# Design review: a helical minibinder for a clostridial L7Ae-like protein

The surface this binder covers on the 50S ribosomal protein L7Ae-like protein from Clostridia centers on a largely nonpolar helix with a methionine near each end. A neighboring helix, a loop and a strand supply polar and charged side chains around it.

Target sequence: MESLKTAKKVVGCKQTRRAIQEGRASVLFLADDADPMLTAPLALEATMQGIEIVRAPTMTALGRHCGISVSAACAAIVR

The starting design, a helical minibinder of 93 residues: GQEEDLKEALHLLSYLAEEPGVDLEEEIAANPNLAEFWSLVIEYEQIAQEGSSEAARRRLRRIRRRLRRRARAVVRDLRRIIRRERRRRRRRR

All structures and outcomes here are computed rather than measured, so every effect on binding is a prediction. A script chooses the edits, and each variant is built from and compared with the incumbent, the best design up to that point.

## The strand edge and the central helix

The first variant combines p.Gln49Glu in binder helix 3 with p.Leu67Lys in helix 4. Binder Gln49 rests against target Arg55, while Leu67 only grazes target Leu44. The pair is predicted to bind much more weakly and is dropped. No reliable placement on the target emerges, so contacts cannot explain the result. A lysine in place of leucine may disturb the binder's own packing, but neither edit is tested alone.

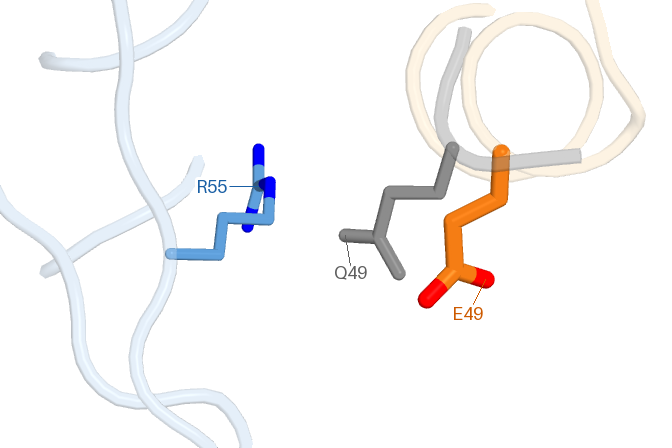
The p.Gln49Glu edit beside target Arg55, overlaid on the incumbent's pose, with the old side chain gray, the new one orange and the target residue blue. The close-ups each come from a single predicted structure, whose polar contacts are dashed; the text follows the consensus of the predictions, so the two can differ.

Next come p.Lys7Ile, in helix 1, and p.Gln49Arg. The old lysine lies against target Met48, and the glutamine against target Arg55. This variant is expected to be a stronger binder and becomes the incumbent. Binder Ile7 keeps the methionine contact, while Arg49 forms a salt bridge with target Asp32 despite lying against the like-charged Arg55. Either the more hydrophobic partner for methionine or the new ion pair could account for the gain.

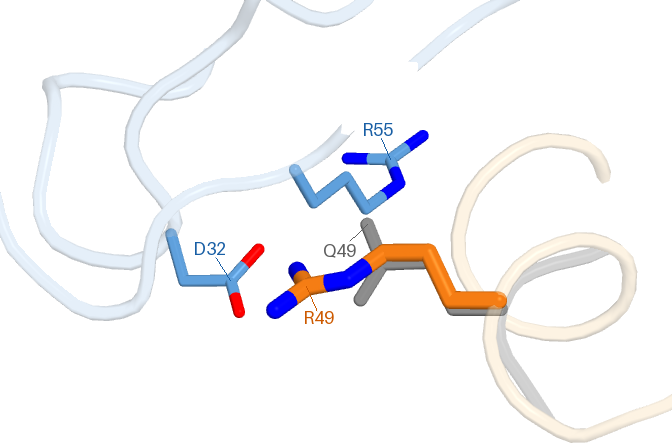
The p.Gln49Arg edit with target Asp32 and Arg55.

The single edit p.Ala17Gly removes a helix 1 methyl group at a position touching target Met37. Predicted binding is weaker, and alanine stays. The glycine makes only a glancing contact with target Leu38. Lost packing and glycine's poor helix propensity are both plausible causes.

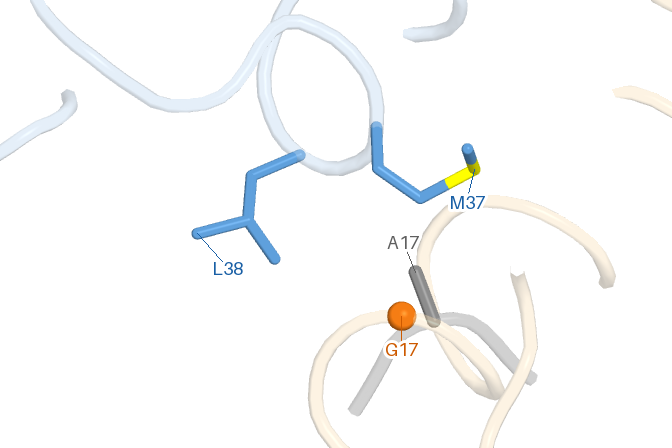
The p.Ala17Gly edit with target Met37 and Leu38.

Another variant pairs p.Ala17Gly, again opposite target Met37, with p.Leu10Phe. Binder Leu10 sits among target Pro41, Leu44 and Glu45. The result is expected to be a much weaker binder than the incumbent, and it has no dependable bound arrangement. Since the glycine alone costs less, the phenylalanine probably adds to the damage, perhaps because its rigid ring overfills the site.

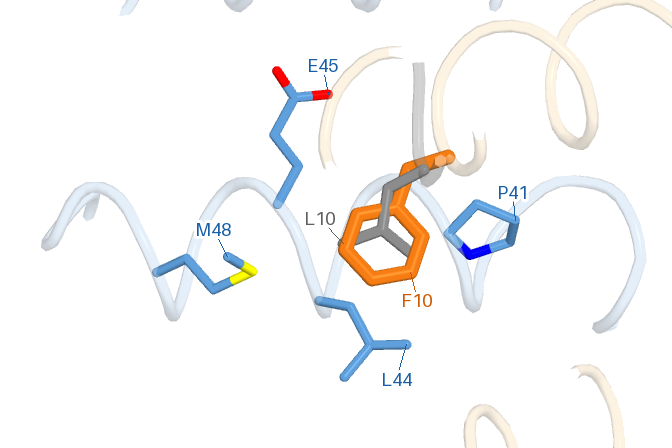
The p.Leu10Phe edit among target Pro41, Leu44, Glu45 and Met48.

In helix 3, p.Val41Phe replaces a valine that meets target Ala40. With this edit alone, the design is predicted to bind far more weakly, so valine is retained. The complex is too uncertain for new contacts to be read. Target alanine allows a close approach between helices, which likely leaves no room for an aromatic ring.

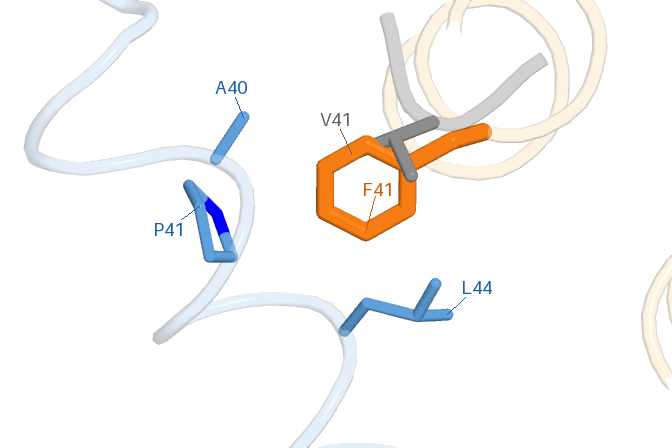
The p.Val41Phe edit facing target Ala40, Pro41 and Leu44.

## The flanks of the central helix

The edits p.Tyr15Asp and p.Ile28Trp change a helix 1 tyrosine lying along target Arg17 and a helix 2 isoleucine touching target Met37. Much weaker binding is predicted, and neither is kept. Binder Asp15 finds no consistent partner, and Trp28 only skims Met37. Binder Glu45 picks up target Ala43, but helix 1 loosens: Leu13 leaves target Pro41, and Glu18 loses both target Cys13 and its hydrogen bond to the backbone of target Lys14. The spread of these losses suggests that the binder shifts as a whole.

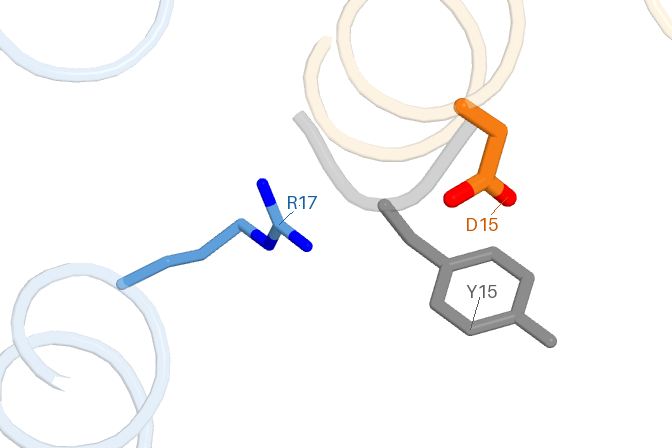
The p.Tyr15Asp edit next to target Arg17.

Three edits arrive together in p.Tyr15Glu, p.Ala17Met and p.Arg49Trp. In the incumbent, the tyrosine contacts target Arg17, the alanine target Met37, and the arginine target Asp32 and Arg55. This combination is expected to be a far weaker binder and is set aside. Binder Glu15 has no stable contact, Met17 merely brushes the target, and Trp49 touches the arginine's former partners without a salt bridge. A few contacts appear elsewhere, while binder His11, Leu13 and Glu18 each lose one. The missing tyrosine packing and ion pair may both contribute.

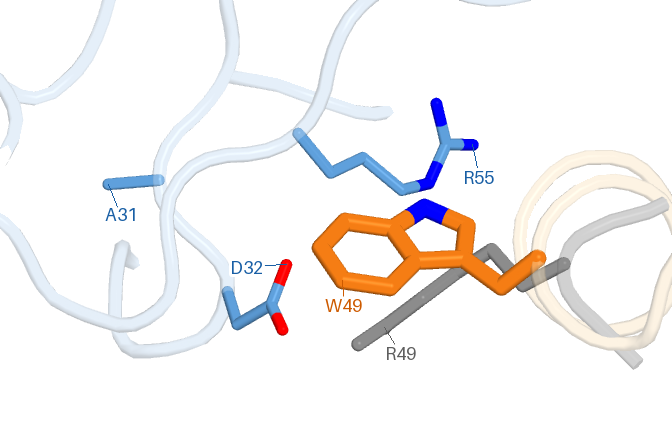
The p.Arg49Trp edit with target Ala31, Asp32 and Arg55.

The following variant carries p.Glu3Leu, p.His11Lys and p.Arg49Tyr. Binder Glu3 touches target Met48, His11 meets target Gln21 and hydrogen-bonds to target Glu45, and Arg49 pairs with target Asp32. It is predicted to bind much more weakly, leaving the incumbent in place. Tyrosine cannot reproduce the salt bridge, but without a trustworthy complex or separate tests, the loss cannot be assigned to one edit.

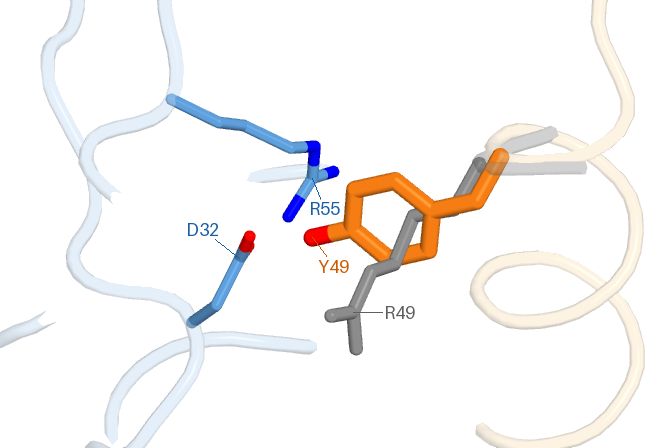
The p.Arg49Tyr edit, overlaid on the incumbent's pose, with target Asp32 and Arg55.

## Around target Met48 and Arg55

Near the binder's amino terminus, p.Glu3Arg reverses the charge of a residue resting on target Met48. The variant is predicted to bind more tightly and takes over as incumbent. Binder Arg3 hydrogen-bonds to the backbone of Met48, while binder Arg64 loses its contact with that residue. Carbonyl groups near the end of a helix often lack partners, so a long hydrogen-bond donor plausibly suits this spot.

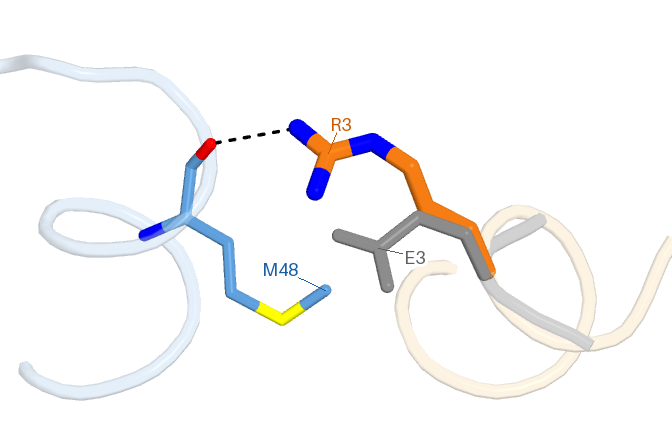
The p.Glu3Arg edit beside target Met48.

With p.Ile7Val, p.Tyr15Arg and p.Glu25Ala, the residues replaced touch target Met48, Arg17 and Met37, respectively. Binder Glu25, in helix 2, also sits near the like-charged target Asp35. A much weaker binder is expected, and all three edits are discarded. Each new side chain makes only marginal contact, although binder Tyr44 gains target Thr47. Thinner packing at three sites probably outweighs any relief of repulsion.

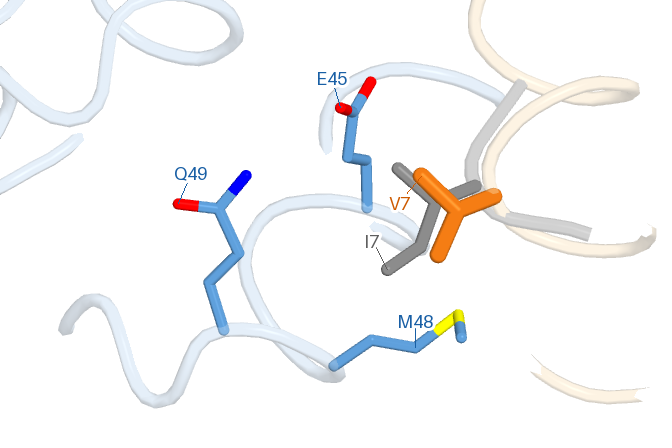
The p.Ile7Val edit with target Glu45, Met48 and Gln49.

On its own, p.Ile7Thr replaces the isoleucine against target Met48. This design is predicted to bind more weakly, so isoleucine remains. Threonine scarcely reaches target Glu45 and Met48. It is smaller and more polar, which suggests that the site rewards a larger hydrocarbon surface.

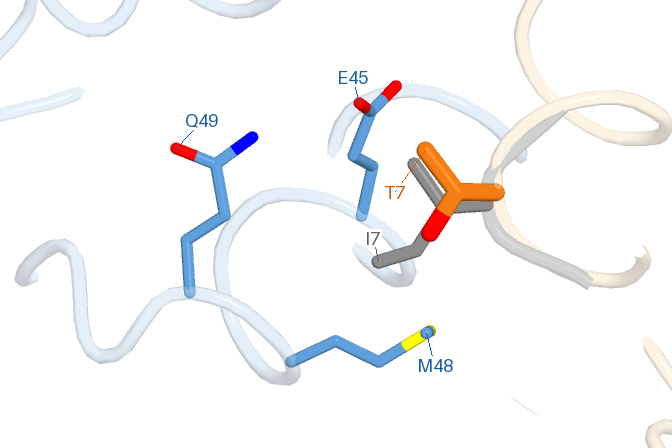
The p.Ile7Thr edit near target Glu45, Met48 and Gln49.

In helix 3, p.Glu45Asp shortens a side chain that touches target Ala40 and forms a salt bridge with target Arg55. Tighter binding is predicted, and the edit joins the incumbent. Binder Asp45 makes the same interactions, so the contacts do not explain the gain. One possibility is that the shorter side chain gives up less freedom when it pairs with arginine.

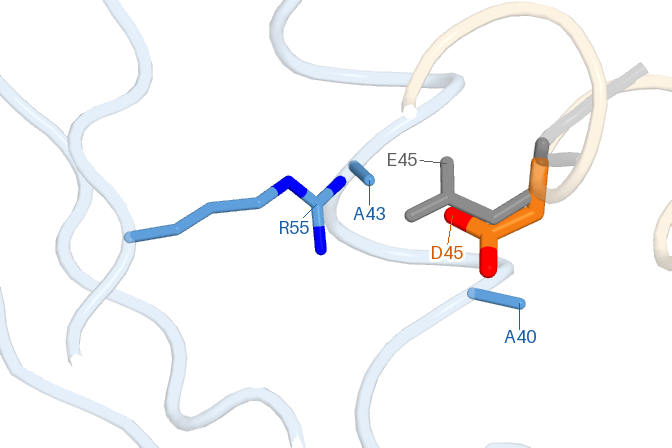
The p.Glu45Asp edit with target Ala40, Ala43 and Arg55.

The adjacent edits p.Leu6Gln and p.Ile7Val alter two residues that both lean on target Met48. Together they are expected to make a weaker binder and are not carried forward. Both new side chains still reach Met48, and binder Leu10, Val41 and Arg64 add contacts, but Arg3 loses its hydrogen bond to the target backbone. That loss, or a less hydrophobic cover for the methionine, may be responsible.

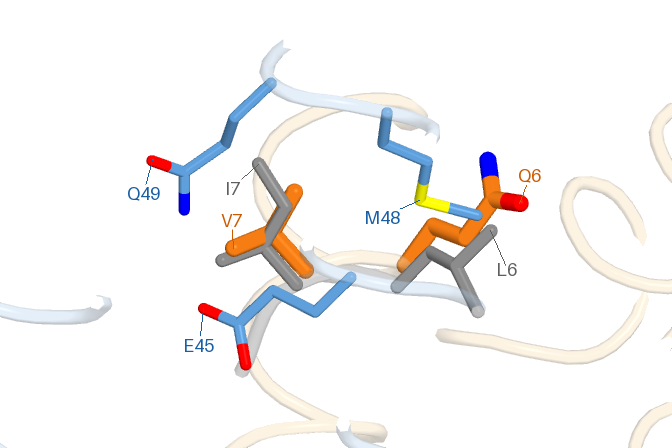
The p.Leu6Gln and p.Ile7Val edits around target Glu45, Met48 and Gln49.

## The polar rim and the Met37 end of the target helix

The next variant brings together p.His11Arg, p.Ser14Ala and p.Glu25Arg. Binder His11 contacts target Gln21 and hydrogen-bonds to target Glu45, Ser14 touches target Arg17, and Glu25 lies on target Met37 near Asp35. The variant is expected to be a stronger binder, and all three edits enter the incumbent. Binder Arg11 now forms a salt bridge with target Glu45, and Arg25 another with target Asp35. All three positions keep their packing partners, and binder Ile42 gains target Pro36. Better charge matching is a likely reason, and alanine may steady helix 1, but their shares cannot be separated.

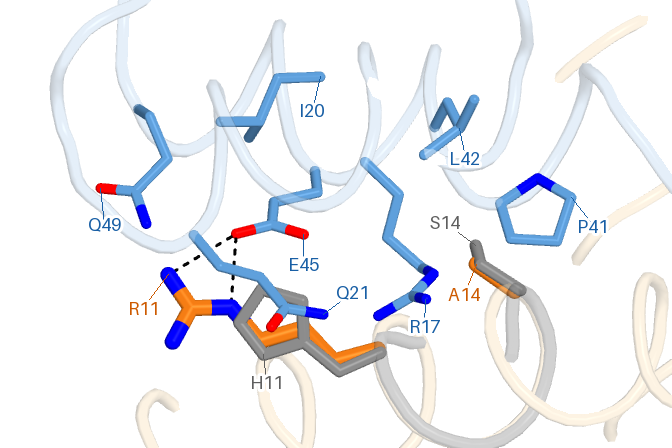
The p.His11Arg and p.Ser14Ala edits, with target residues including Arg17, Gln21 and Glu45.

In helix 1, p.Tyr15Phe and p.Ala17Pro replace residues touching target Arg17 and Met37, respectively. Predicted binding is essentially unchanged, and the incumbent stands. Binder Phe15 still lies along Arg17, Pro17 meets target Leu38, and Ala14 gains target Leu42. The ring at position 15 thus seems to matter more than the hydroxyl. Proline usually strains a helix, so its new packing may compensate, or the two edits may offset each other.

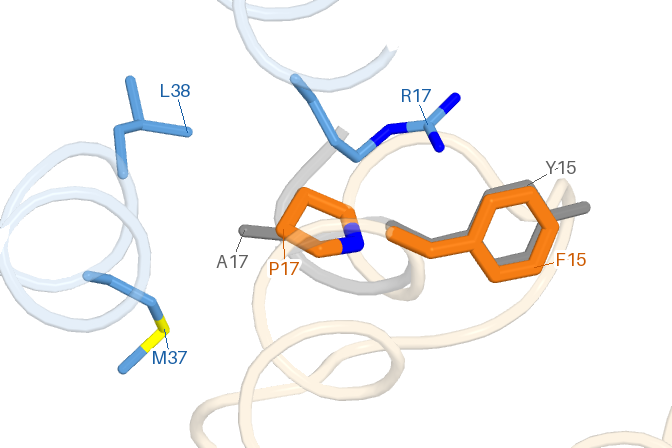
The p.Tyr15Phe and p.Ala17Pro edits with target Arg17, Met37 and Leu38.

The edits p.Leu10Met and p.Arg11Lys replace the leucine among target Pro41, Leu44 and Glu45 and the arginine that touches target Gln21 and pairs with Glu45. The variant is predicted to bind more weakly and is not adopted. Both positions keep their neighbors, and binder Ala14 adds target Leu42, but Lys11 forms no salt bridge. Lysine may lack the reach or geometry of arginine here, though the more flexible methionine could also carry a cost.

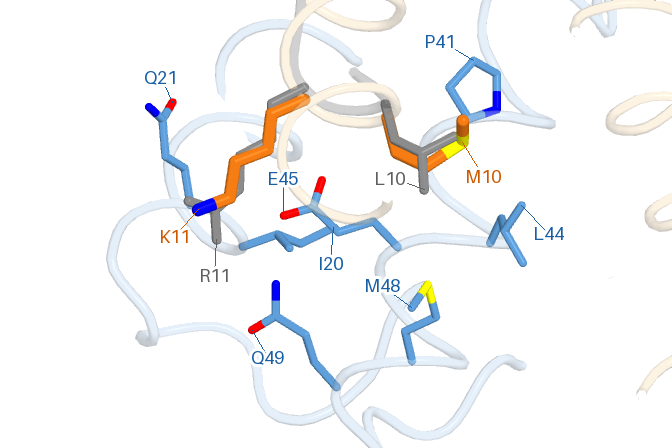
The p.Leu10Met and p.Arg11Lys edits, with target residues including Gln21, Pro41, Leu44 and Glu45.

Another pairing is p.Arg25Tyr with p.Ile42Leu. Binder Arg25 bridges to target Asp35 and rests on target Met37, while Ile42 touches target Pro36. This variant is expected to bind about as tightly as the incumbent, which is retained. Binder Tyr25 hydrogen-bonds to Asp35 and lies against both it and Met37, and Leu42 keeps the proline contact. A hydrogen bond with ring packing may substitute for the salt bridge.

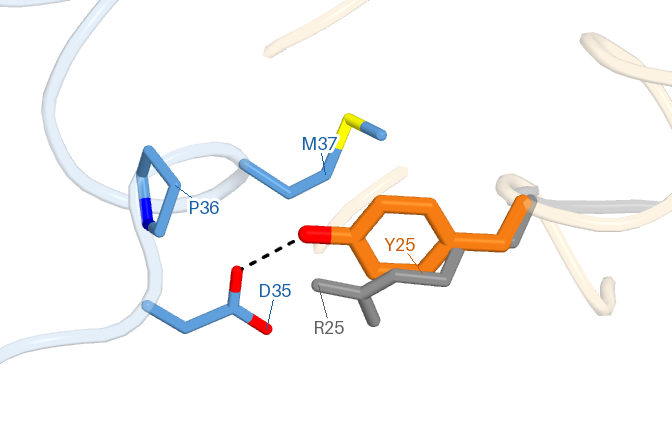
The p.Arg25Tyr edit with target Asp35, Pro36 and Met37.

## The whole interface

The best design overall carries p.Glu3Arg, p.Lys7Ile, p.His11Arg, p.Ser14Ala, p.Glu25Arg, p.Glu45Asp and p.Gln49Arg. It is predicted to bind far more tightly than the starting design, and its interface is modeled with confidence.

Final sequence: GQREDLIEALRLLAYLAEEPGVDLREEIAANPNLAEFWSLVIEYDQIAREGSSEAARRRLRRIRRRLRRRARAVVRDLRRIIRRERRRRRRRR

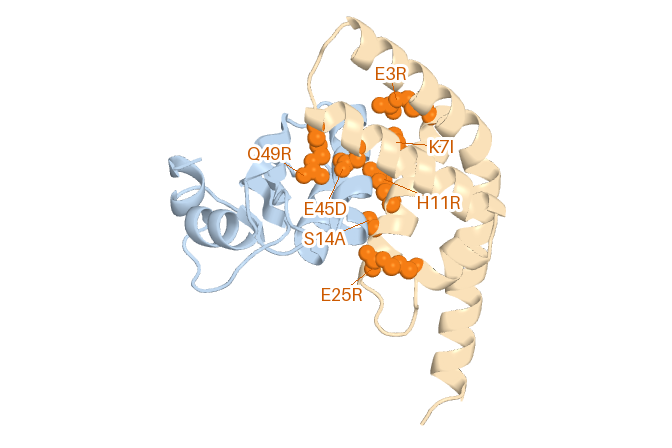
The whole final complex, with the target pale blue, the binder pale orange and side chains that differ from the start shown as orange spheres.

The predictions favor closely fitted nonpolar side chains along the target's central helix. Binder Leu6 and Ile7 cover target Met48, while Leu10, Leu13 and Val41 cover the stretch around target Ala40, Pro41 and Leu44. Binder Ala17, Leu24, Ile28 and Trp38 surround target Met37, and an aromatic ring at position 15 lies along target Arg17. The roles of binder Leu13, Leu24 and Trp38 rest on modeled contacts alone, since no variant changes them.

Around that center, they favor complementary polar partners: binder Arg11 for target Glu45, arginine or possibly tyrosine at 25 for target Asp35, Arg49 for target Asp32, Asp45 for target Arg55, and Arg3 for the backbone of target Met48. Of these, only Arg3 and Asp45 show their predicted benefit as single edits.

They argue against phenylalanine at binder position 41 and probably at 10, glycine at 17, and threonine at 7. With less certainty, because the evidence comes from combined edits, they also disfavor valine at 7, lysine at 11, charged residues at 15 and aromatic replacements for Arg49.